The target is a DUF2249 domain-containing protein from an unclassified Methanimicrococcus.

Target sequence: MTEQKIFVELDQNGIKSNFEIDLSKLKTAGDILKELKINEETALLFFKEKPIPFDEKMEKIIEETGIENIHDGDFRILKVIFDE

Starting minibinder sequence: SLKRKKLKKKILKELKKIRENFIKKNGEDKLVDEYFKKLIYIVRNVSSFKSIYIFAKAFAEKFPQLSEETKKELEKILEKLEKEAKIEEALSQ

Modelled complex:
């Protein structure tokens, strides 16, 4: 069975990167941050330009949106890098 | 520096009041409250005013749950943060 994947855009102080994550590894939206080893205290998570809480269930997001309507960059992390 | 500490203390006081005013007029909103707490944490703990400004700007601009009144209040904080970020950038020259 082919595993479903999502693509997540990471924005660190204006520098953008993209990551692929297996949907099977994600129970909550906050798990996206855990997979990317990002500190939840200094990050915002967006879905389709709207902020979402980290405890939001991924299943709910998928069911409400439909997997076919989820595109690259729909999940976006804005991270503040602690300096020095 | 003492100037930086005083500015952060002032901004933190203003952020807490903005949060209280939002709750008074709009009721509690879990998502908005979570990100107010994150912004307060970032102001307290992050040394780079540029980084603080970027986070605060994203909060003010990307949260449709925020009233226009709340966004206007946050704009005043953004102006202070942007000014300090520009000073900081100039000094790191």
């Amino acid at each position: 069975m082919t595993e479903q994947k999502i693509f997540v855009e990471l924005d660190q102080n204006g520098i953008k990167s993209n990551f692929e994550i297996d949907l099977s590894k994600l129970k909550t939206a906050g798990d996206i941050l855990k997979e990317l080893k990002i500190n939840e205290e200094t990050a915002l998570l967006f879905f389709k330009e709207k902020p979402i809480p980290f405890d939001e269930k991924m299943e709910k997001i998928i069911e409400e949106t439909g997997i076919e309507n989820i595109h690259d960059g729909d999940f976006r992390i804005l991270k503040v890098i602690f300096d020095e | 520096s003492l100037k930086r500490k005083k500015l952060k203390k002032k901004i933190l006081k203003e952020l807490k009041k903005i949060r209280e005013n939002f709750i008074k007029k709009n009721g509690e909103d879990k998502l908005v409250d979570e990100y107010f707490k994150k912004l307060i944490y970032i102001v307290r703990n992050v040394s780079s005013f540029k980084s603080i400004y970027i986070f605060a700007k994203a909060f003010a601009e990307k949260f449709p749950q925020l009233s226009e009144e709340t966004k206007k209040e946050l704009e005043k904080i953004l102006e202070k943060l942007e000014k300090e970020a520009k000073i900081e950038e100039a000094l790191s020259q």

All structures and binding outcomes here are computed, not measured.

What happens on changing the binder's tyrosine 35 to threonine, serine 47 to lysine and serine 51 to glutamate? Tyr35 touches target Leu44 and hydrogen-bonds to the Leu45 and Ile52 backbone, while both serines only graze the target. Computed binding goes up sharply, making this the working design. Glu51 gains a hydrogen bond to the backbone of target Ile81, while Thr35 and Lys47 make little contact. The new bond may help, but no substitution can be credited alone.

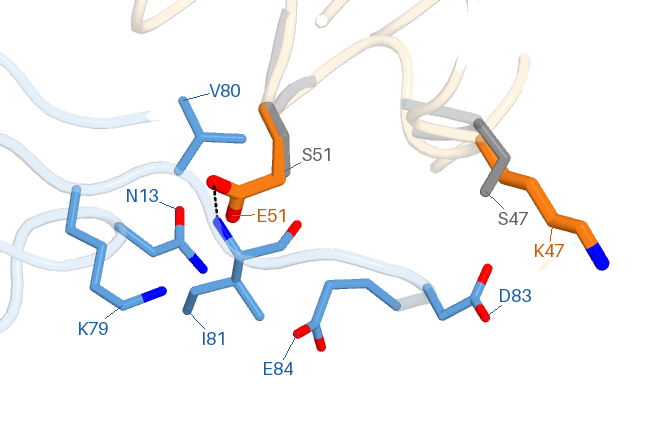
Serine 51 to glutamate and serine 47 to lysine near target Ile81 and Asp83, with old side chains gray, new ones orange and target residues blue. Only one of the repeated predictions is pictured each time, with dashes for its possible hydrogen bonds; a bond that most other predictions lack is treated as absent in the text.

What about isoleucine 42 to threonine, where the binder rests against target Thr42 and Val80? This is predicted to be strongly deleterious. Only the Val80 contact survives, and binder Glu51 loses target Ile81. The smaller, more polar side chain probably fills the space poorly.

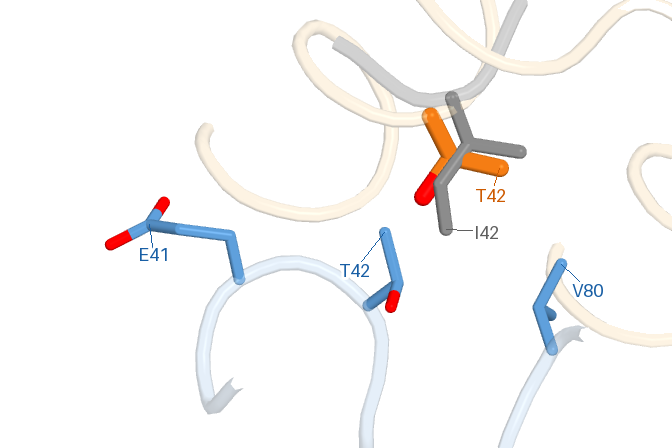
Isoleucine 42 to threonine beside target Thr42 and Val80.

How does isoleucine 54 to tyrosine fare, at a position touching target Leu78? Computed binding goes up, and the substitution joins the working design. Tyr54 keeps that contact, reaches target Asn13, and hydrogen-bonds to Asp11 and the Gly14 backbone. Its longer reach and hydroxyl plausibly suit this polar patch.

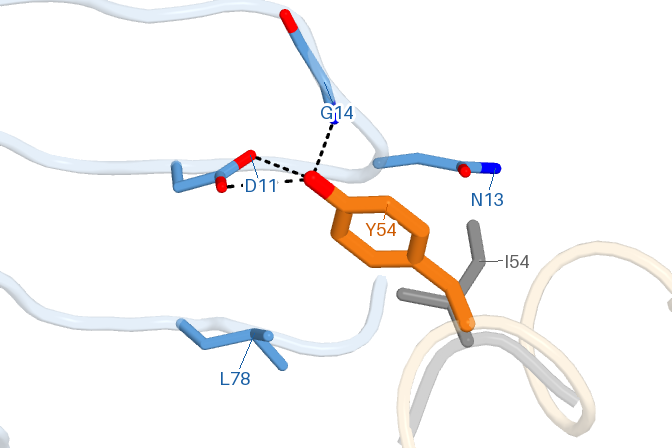
Isoleucine 54 to tyrosine among target Asp11, Asn13, Gly14 and Leu78.

What follows from lysine 47 to serine, tyrosine 54 to alanine and phenylalanine 63 to isoleucine? Lys47 touches target Glu84, Tyr54 covers that polar patch, and Phe63 lies against target Leu44, Phe46 and Pro51. Computed binding drops steeply. Ser47 hydrogen-bonds to target Asp83, but Ala54 hardly reaches the target and Ile63 keeps only Pro51. Losing either ring could contribute.

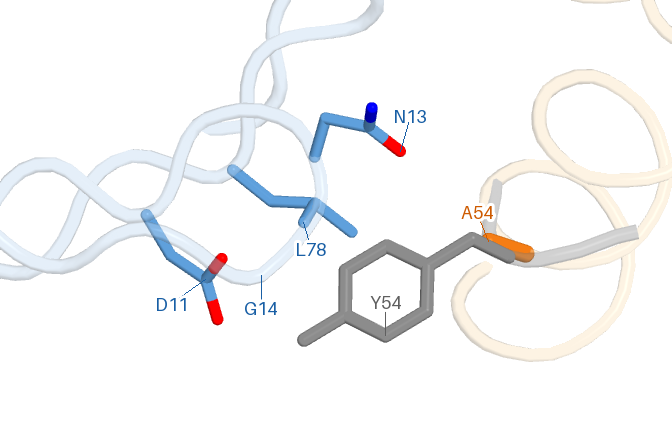
Tyrosine 54 to alanine near target Asp11, Asn13 and Leu78.

What if the binder changes lysine 30 to arginine, lysine 38 to glutamate and glutamate 51 to tyrosine? Lys30 forms a salt bridge with target Asp55, Lys38 hydrogen-bonds to the target backbone at Glu40 and Ala43, and Glu51 bonds to target Asn13 and Ile81. The set is predicted to be highly deleterious, and no reliable placement emerges. One suspect is Glu38, which would bring negative charge to an acidic loop.

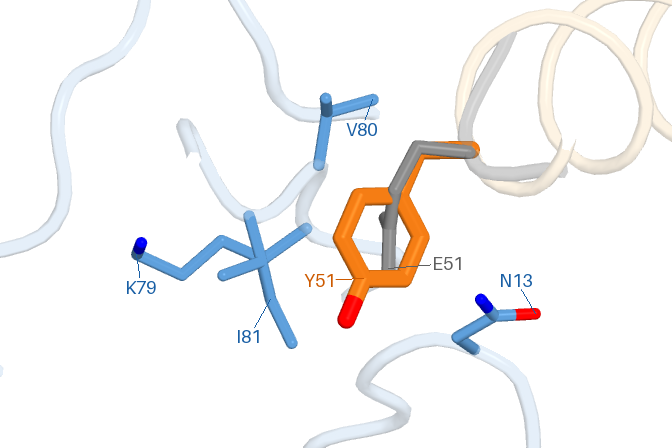
Glutamate 51 to tyrosine, overlaid on the earlier pose near target Asn13 and Ile81.

How do tyrosine 41 to phenylalanine, lysine 62 to threonine and phenylalanine 63 to arginine combine? Tyr41 touches target Thr42 and Phe82, Lys62 pairs with target Glu49, and Phe63 covers the hydrophobic patch around target Leu44. Computed binding falls a long way, leaving the binder's position uncertain. Removing a salt bridge and putting charge on a nonpolar surface are both plausible causes.

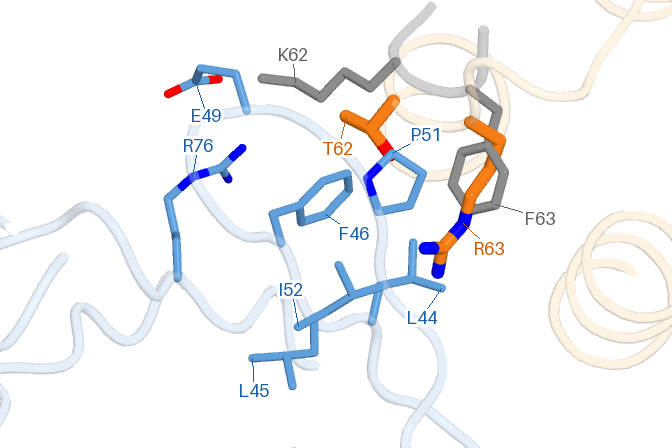
Lysine 62 to threonine and phenylalanine 63 to arginine, overlaid on the earlier pose near target Leu44, Phe46 and Glu49.

What comes of valine 46 to glutamate, glutamine 65 to glycine and glutamate 82 to lysine? Val46 sits against target Val80 and Phe82, Gln65 brushes target Pro51, and Glu82 has no lasting contact. The trial is predicted to be strongly deleterious. Glu46 keeps Phe82 but loses Val80, and binder Glu51 loses its backbone bond. A carboxylate probably suits these hydrophobic neighbors badly.

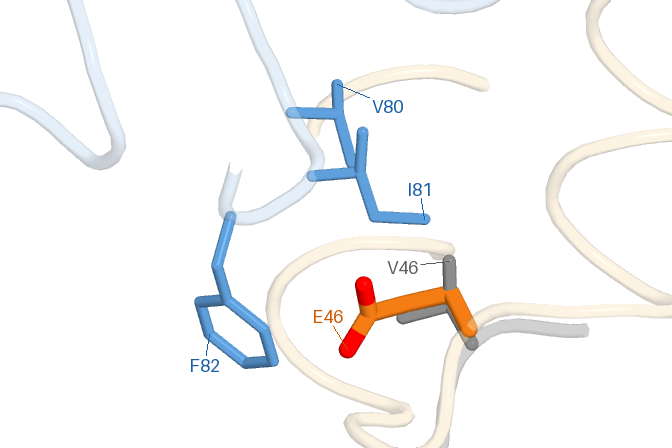
Valine 46 to glutamate beside target Val80 and Phe82.

And valine 46 to methionine, with proline 64 to methionine and glutamine 65 to valine? Val46 meets target Val80 and Phe82, while Pro64 and, faintly, Gln65 touch target Pro51. Computed binding goes far down. With no dependable structure, crowding at position 46 and lost loop rigidity at 64 remain guesses.

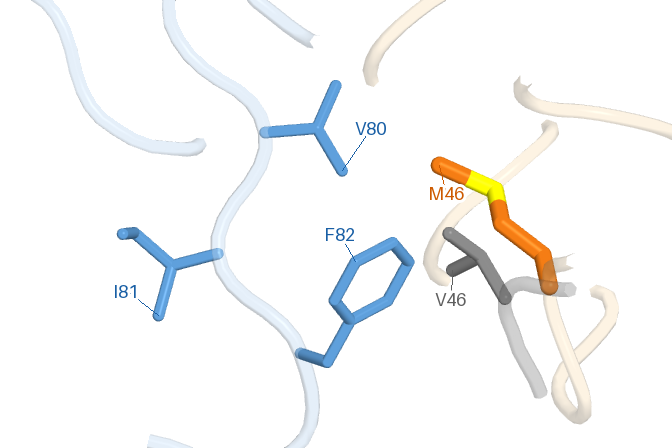
Valine 46 to methionine beside target Val80 and Phe82.

What does lysine 38 to asparagine do alone, given the lysine's bonds to the backbone of target Glu40 and Ala43? It is predicted to be very deleterious. The binder shifts, Asn38 merely grazes target Leu78, and binder Lys62 loses its salt bridge. Lysine's length and positive charge seem to help hold the binder in place.

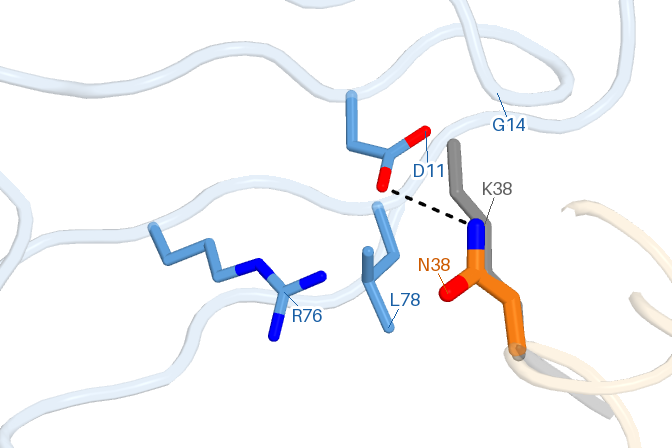
Lysine 38 to asparagine, with the old binder overlaid on the new pose near target Arg76 and Leu78.

What about glutamate 51 to proline, tyrosine 54 to alanine and lysine 76 to glutamate? Glu51 hydrogen-bonds to target Asn13 and Ile81, Tyr54 to target Asp11 and Gly14, and Lys76 has no steady partner. Computed binding goes up, and all three enter the working design. Binder Pro51 rests on target Asn13 and Val80, while Ala54 and Glu76 make little or no contact. Elsewhere, Thr35 meets target Leu44, and Lys47 and Ser48 gain hydrogen bonds to target Asp83. Proline may settle the neighboring binder loop enough to offset the lost tyrosine, though this trial does not isolate it.

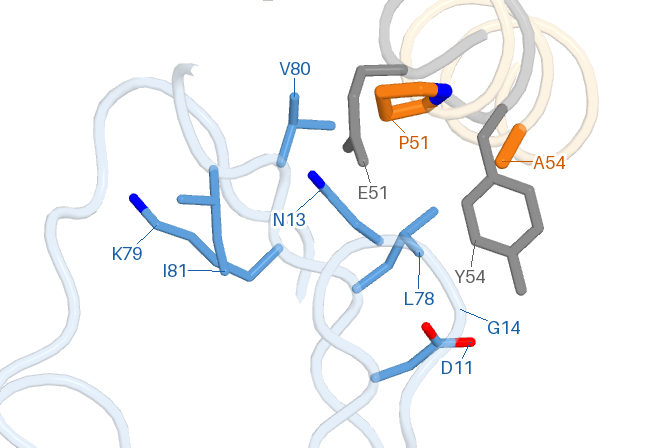
Glutamate 51 to proline and tyrosine 54 to alanine near target Asn13, Leu78 and Val80.

How does the binder respond to lysine 38 to glycine, lysine 62 to alanine and phenylalanine 63 to tyrosine? These engage the target's Glu40 backbone, Glu49 and Leu44 patch, respectively. Computed binding declines sharply. Gly38 and Ala62 scarcely reach the target, and Tyr63 loses Leu44. The missing lysine bonds likely account for part of the decline.

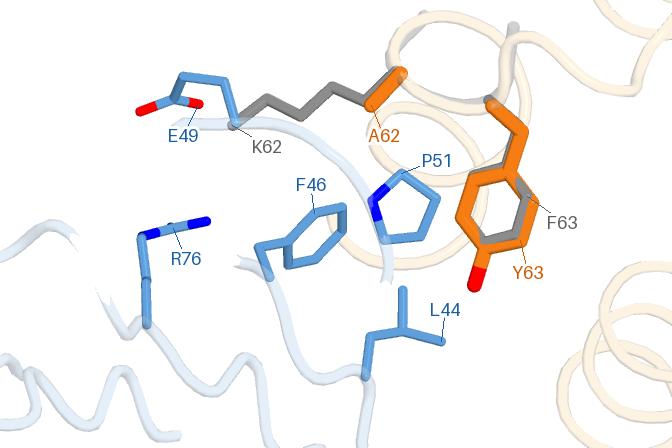
Phenylalanine 63 to tyrosine and lysine 62 to alanine near target Leu44, Phe46 and Glu49.

What results from asparagine 45 to alanine, proline 51 to alanine and phenylalanine 55 to serine? Asn45 touches target Phe82, the proline meets target Asn13 and Val80, and Phe55 spans target Leu44 and Val80. Together they are predicted to be severely deleterious. No trustworthy complex forms in the prediction, perhaps because three smaller side chains leave too little packing surface.

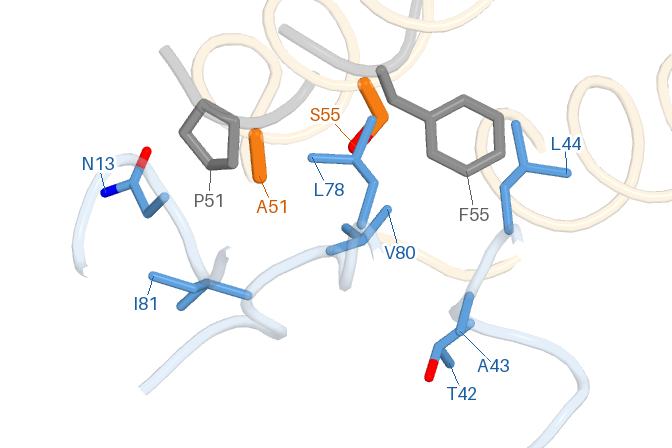
Phenylalanine 55 to serine and proline 51 to alanine near target Asn13, Leu44 and Val80.

What about tyrosine 41 to histidine, replacing a ring that touches target Glu41, Thr42 and Phe82? The substitution is predicted to be about neutral and is not kept. His41 retains only Phe82, suggesting that the other two contacts add little.

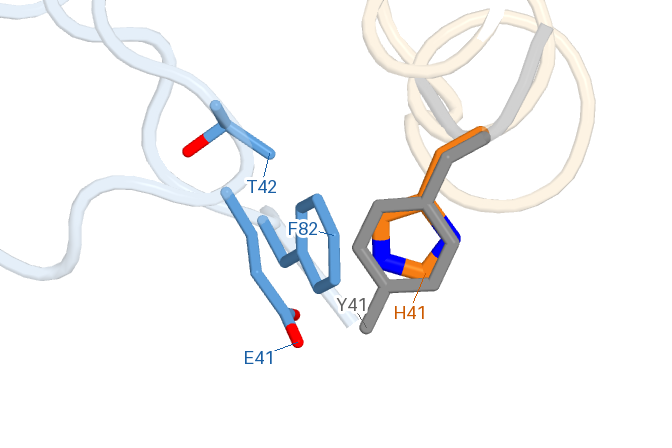
Tyrosine 41 to histidine beside target Glu41, Thr42 and Phe82.

How do leucine 31 to valine, proline 51 to serine and lysine 80 to glutamate fare? Leu31 lies along target Pro51, Ile52 and Pro53, the binder's own Pro51 touches target Asn13 and Val80, and Lys80 has no stable contact. Computed binding goes down heavily. Val31 misses Ile52, Ser51 only skims the target, and Lys47 loses its bond to target Asp83. Looser packing at both sites may be responsible.

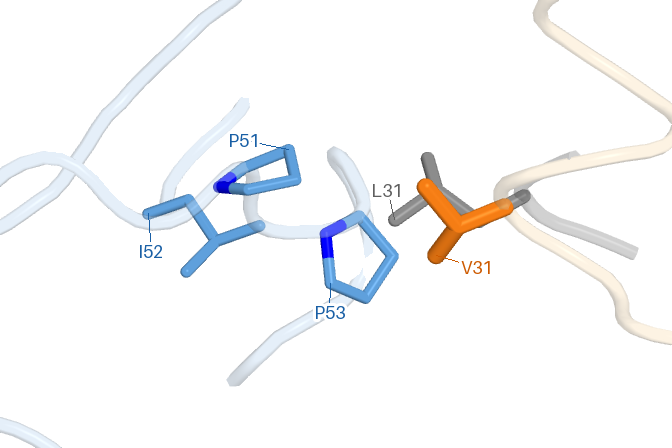
Leucine 31 to valine beside target Pro51, Ile52 and Pro53.

What does phenylalanine 63 to methionine do at the patch of target Leu44, Phe46 and Pro51? By itself it is predicted to be strongly deleterious. Met63 holds only target Pro51, which binder Pro64 no longer touches. A flexible chain apparently cannot cover this surface as the flat ring does.

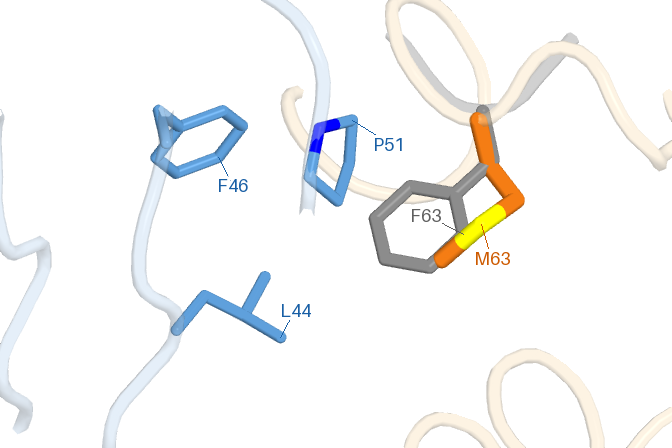
Phenylalanine 63 to methionine against target Leu44, Phe46 and Pro51.

What if isoleucine 42 to tyrosine accompanies phenylalanine 55 to tyrosine and phenylalanine 63 to arginine? Between them, the originals cover target Thr42, Leu44, Phe46, Pro51 and Val80. Computed binding plunges, with no convincing arrangement of the two chains. Added bulk and polarity probably disrupt this mostly nonpolar center.

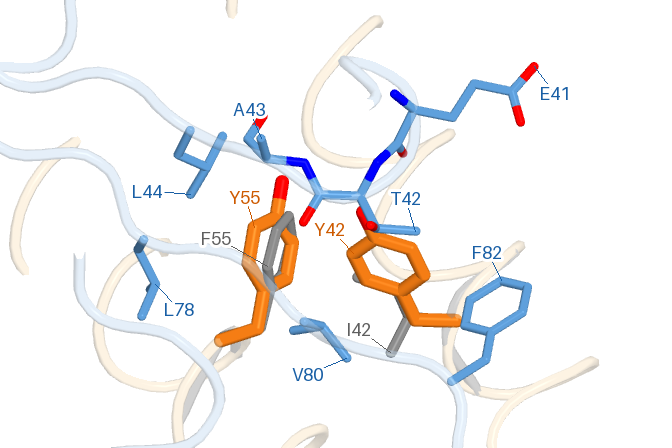
Isoleucine 42 to tyrosine and phenylalanine 55 to tyrosine, overlaid on the earlier pose near target Thr42, Leu44 and Val80.

And isoleucine 42 to tyrosine alone, against target Thr42 and Val80? It too is predicted to be highly deleterious. Tyr42 hydrogen-bonds to the backbone of target Glu41 and touches Val80 and Phe82, but binder Thr35, Tyr41 and Asn45 each lose a contact. Since threonine also fared badly, the site seems to favor isoleucine's size and nonpolar character.

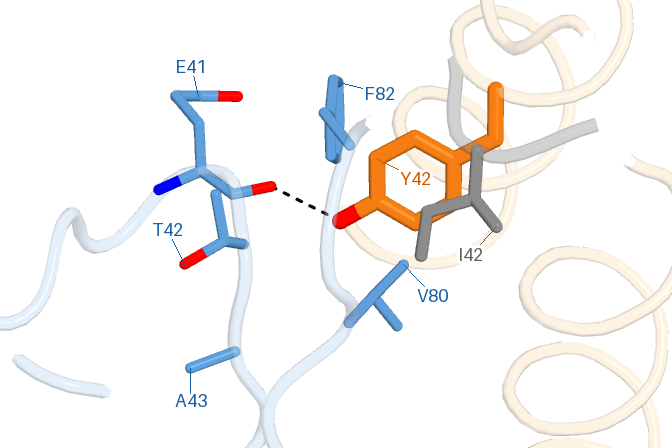
Isoleucine 42 to tyrosine among target Glu41, Thr42, Val80 and Phe82.

What comes of isoleucine 42 to phenylalanine, proline 51 to glutamate and phenylalanine 55 to leucine, three binder positions touching target Val80? Computed binding falls steeply. The modelled complex is too uncertain to read contacts from, though reshaping the packing around Val80 may spoil the fit.

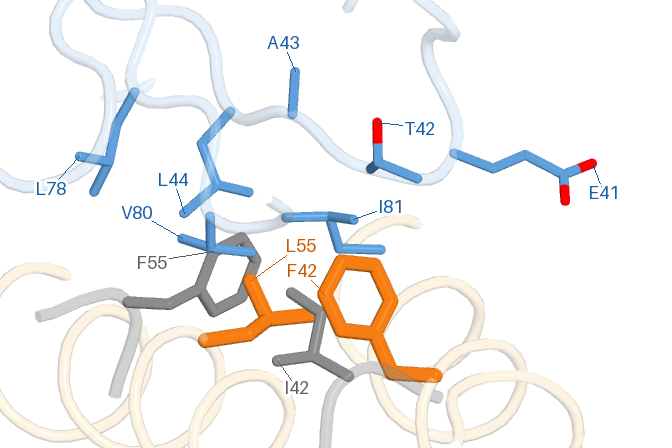
Isoleucine 42 to phenylalanine and phenylalanine 55 to leucine near target Thr42, Leu44 and Val80.

How about proline 51 to serine, phenylalanine 55 to tryptophan and alanine 58 to valine? The first two touch target Val80, while Ala58 grazes target Phe46 and Leu78. The combination is predicted to be strongly deleterious. Trp55 adds target Thr42 and Leu78 to its contacts and Val58 packs more closely, but Ser51 makes little contact and Ser48 loses its hydrogen bonds to target Asp83. Extra bulk or the missing proline may displace that binder loop.

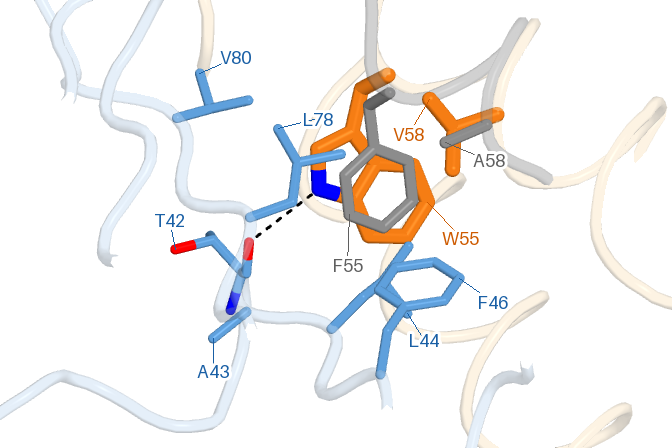
Phenylalanine 55 to tryptophan and alanine 58 to valine near target Thr42, Phe46 and Leu78.

The best design overall carries tyrosine 35 to threonine, serine 47 to lysine, serine 51 to proline, isoleucine 54 to alanine and lysine 76 to glutamate. Its computed binding is far above the start's, and its interface is confidently predicted.

Final sequence: SLKRKKLKKKILKELKKIRENFIKKNGEDKLVDETFKKLIYIVRNVKSFKPIYAFAKAFAEKFPQLSEETKKELEEILEKLEKEAKIEEALSQ

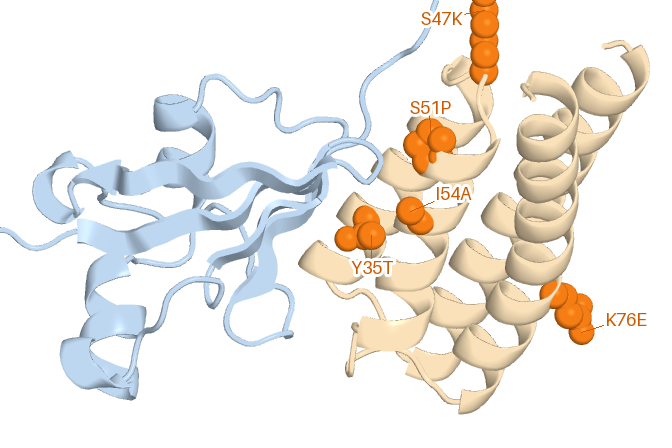
The final complex, with the target pale blue, the binder pale orange and side chains that differ from the start as orange spheres.

Against this target, the predictions favor a closely fitted hydrophobic center: binder Ile42 on target Thr42 and Val80, and binder Phe63 on target Leu44, Phe46 and Pro51. They also favor a long, positive Lys38 reaching the target backbone at Glu40 and Ala43. Single substitutions support all three.

Combined trials more tentatively favor nonpolar Leu31, Val46 and Phe55 on the binder, threonine at 35, proline at 51, Lys62 paired with target Glu49, and a loop at 47 and 48 that hydrogen-bonds to target Asp83. Binder position 41 tolerates histidine, and 54 can be tyrosine or, in the final context, alanine. The predictions discourage shrinking, enlarging or charging the central hydrophobic side chains, even when the replacement makes new contacts of its own.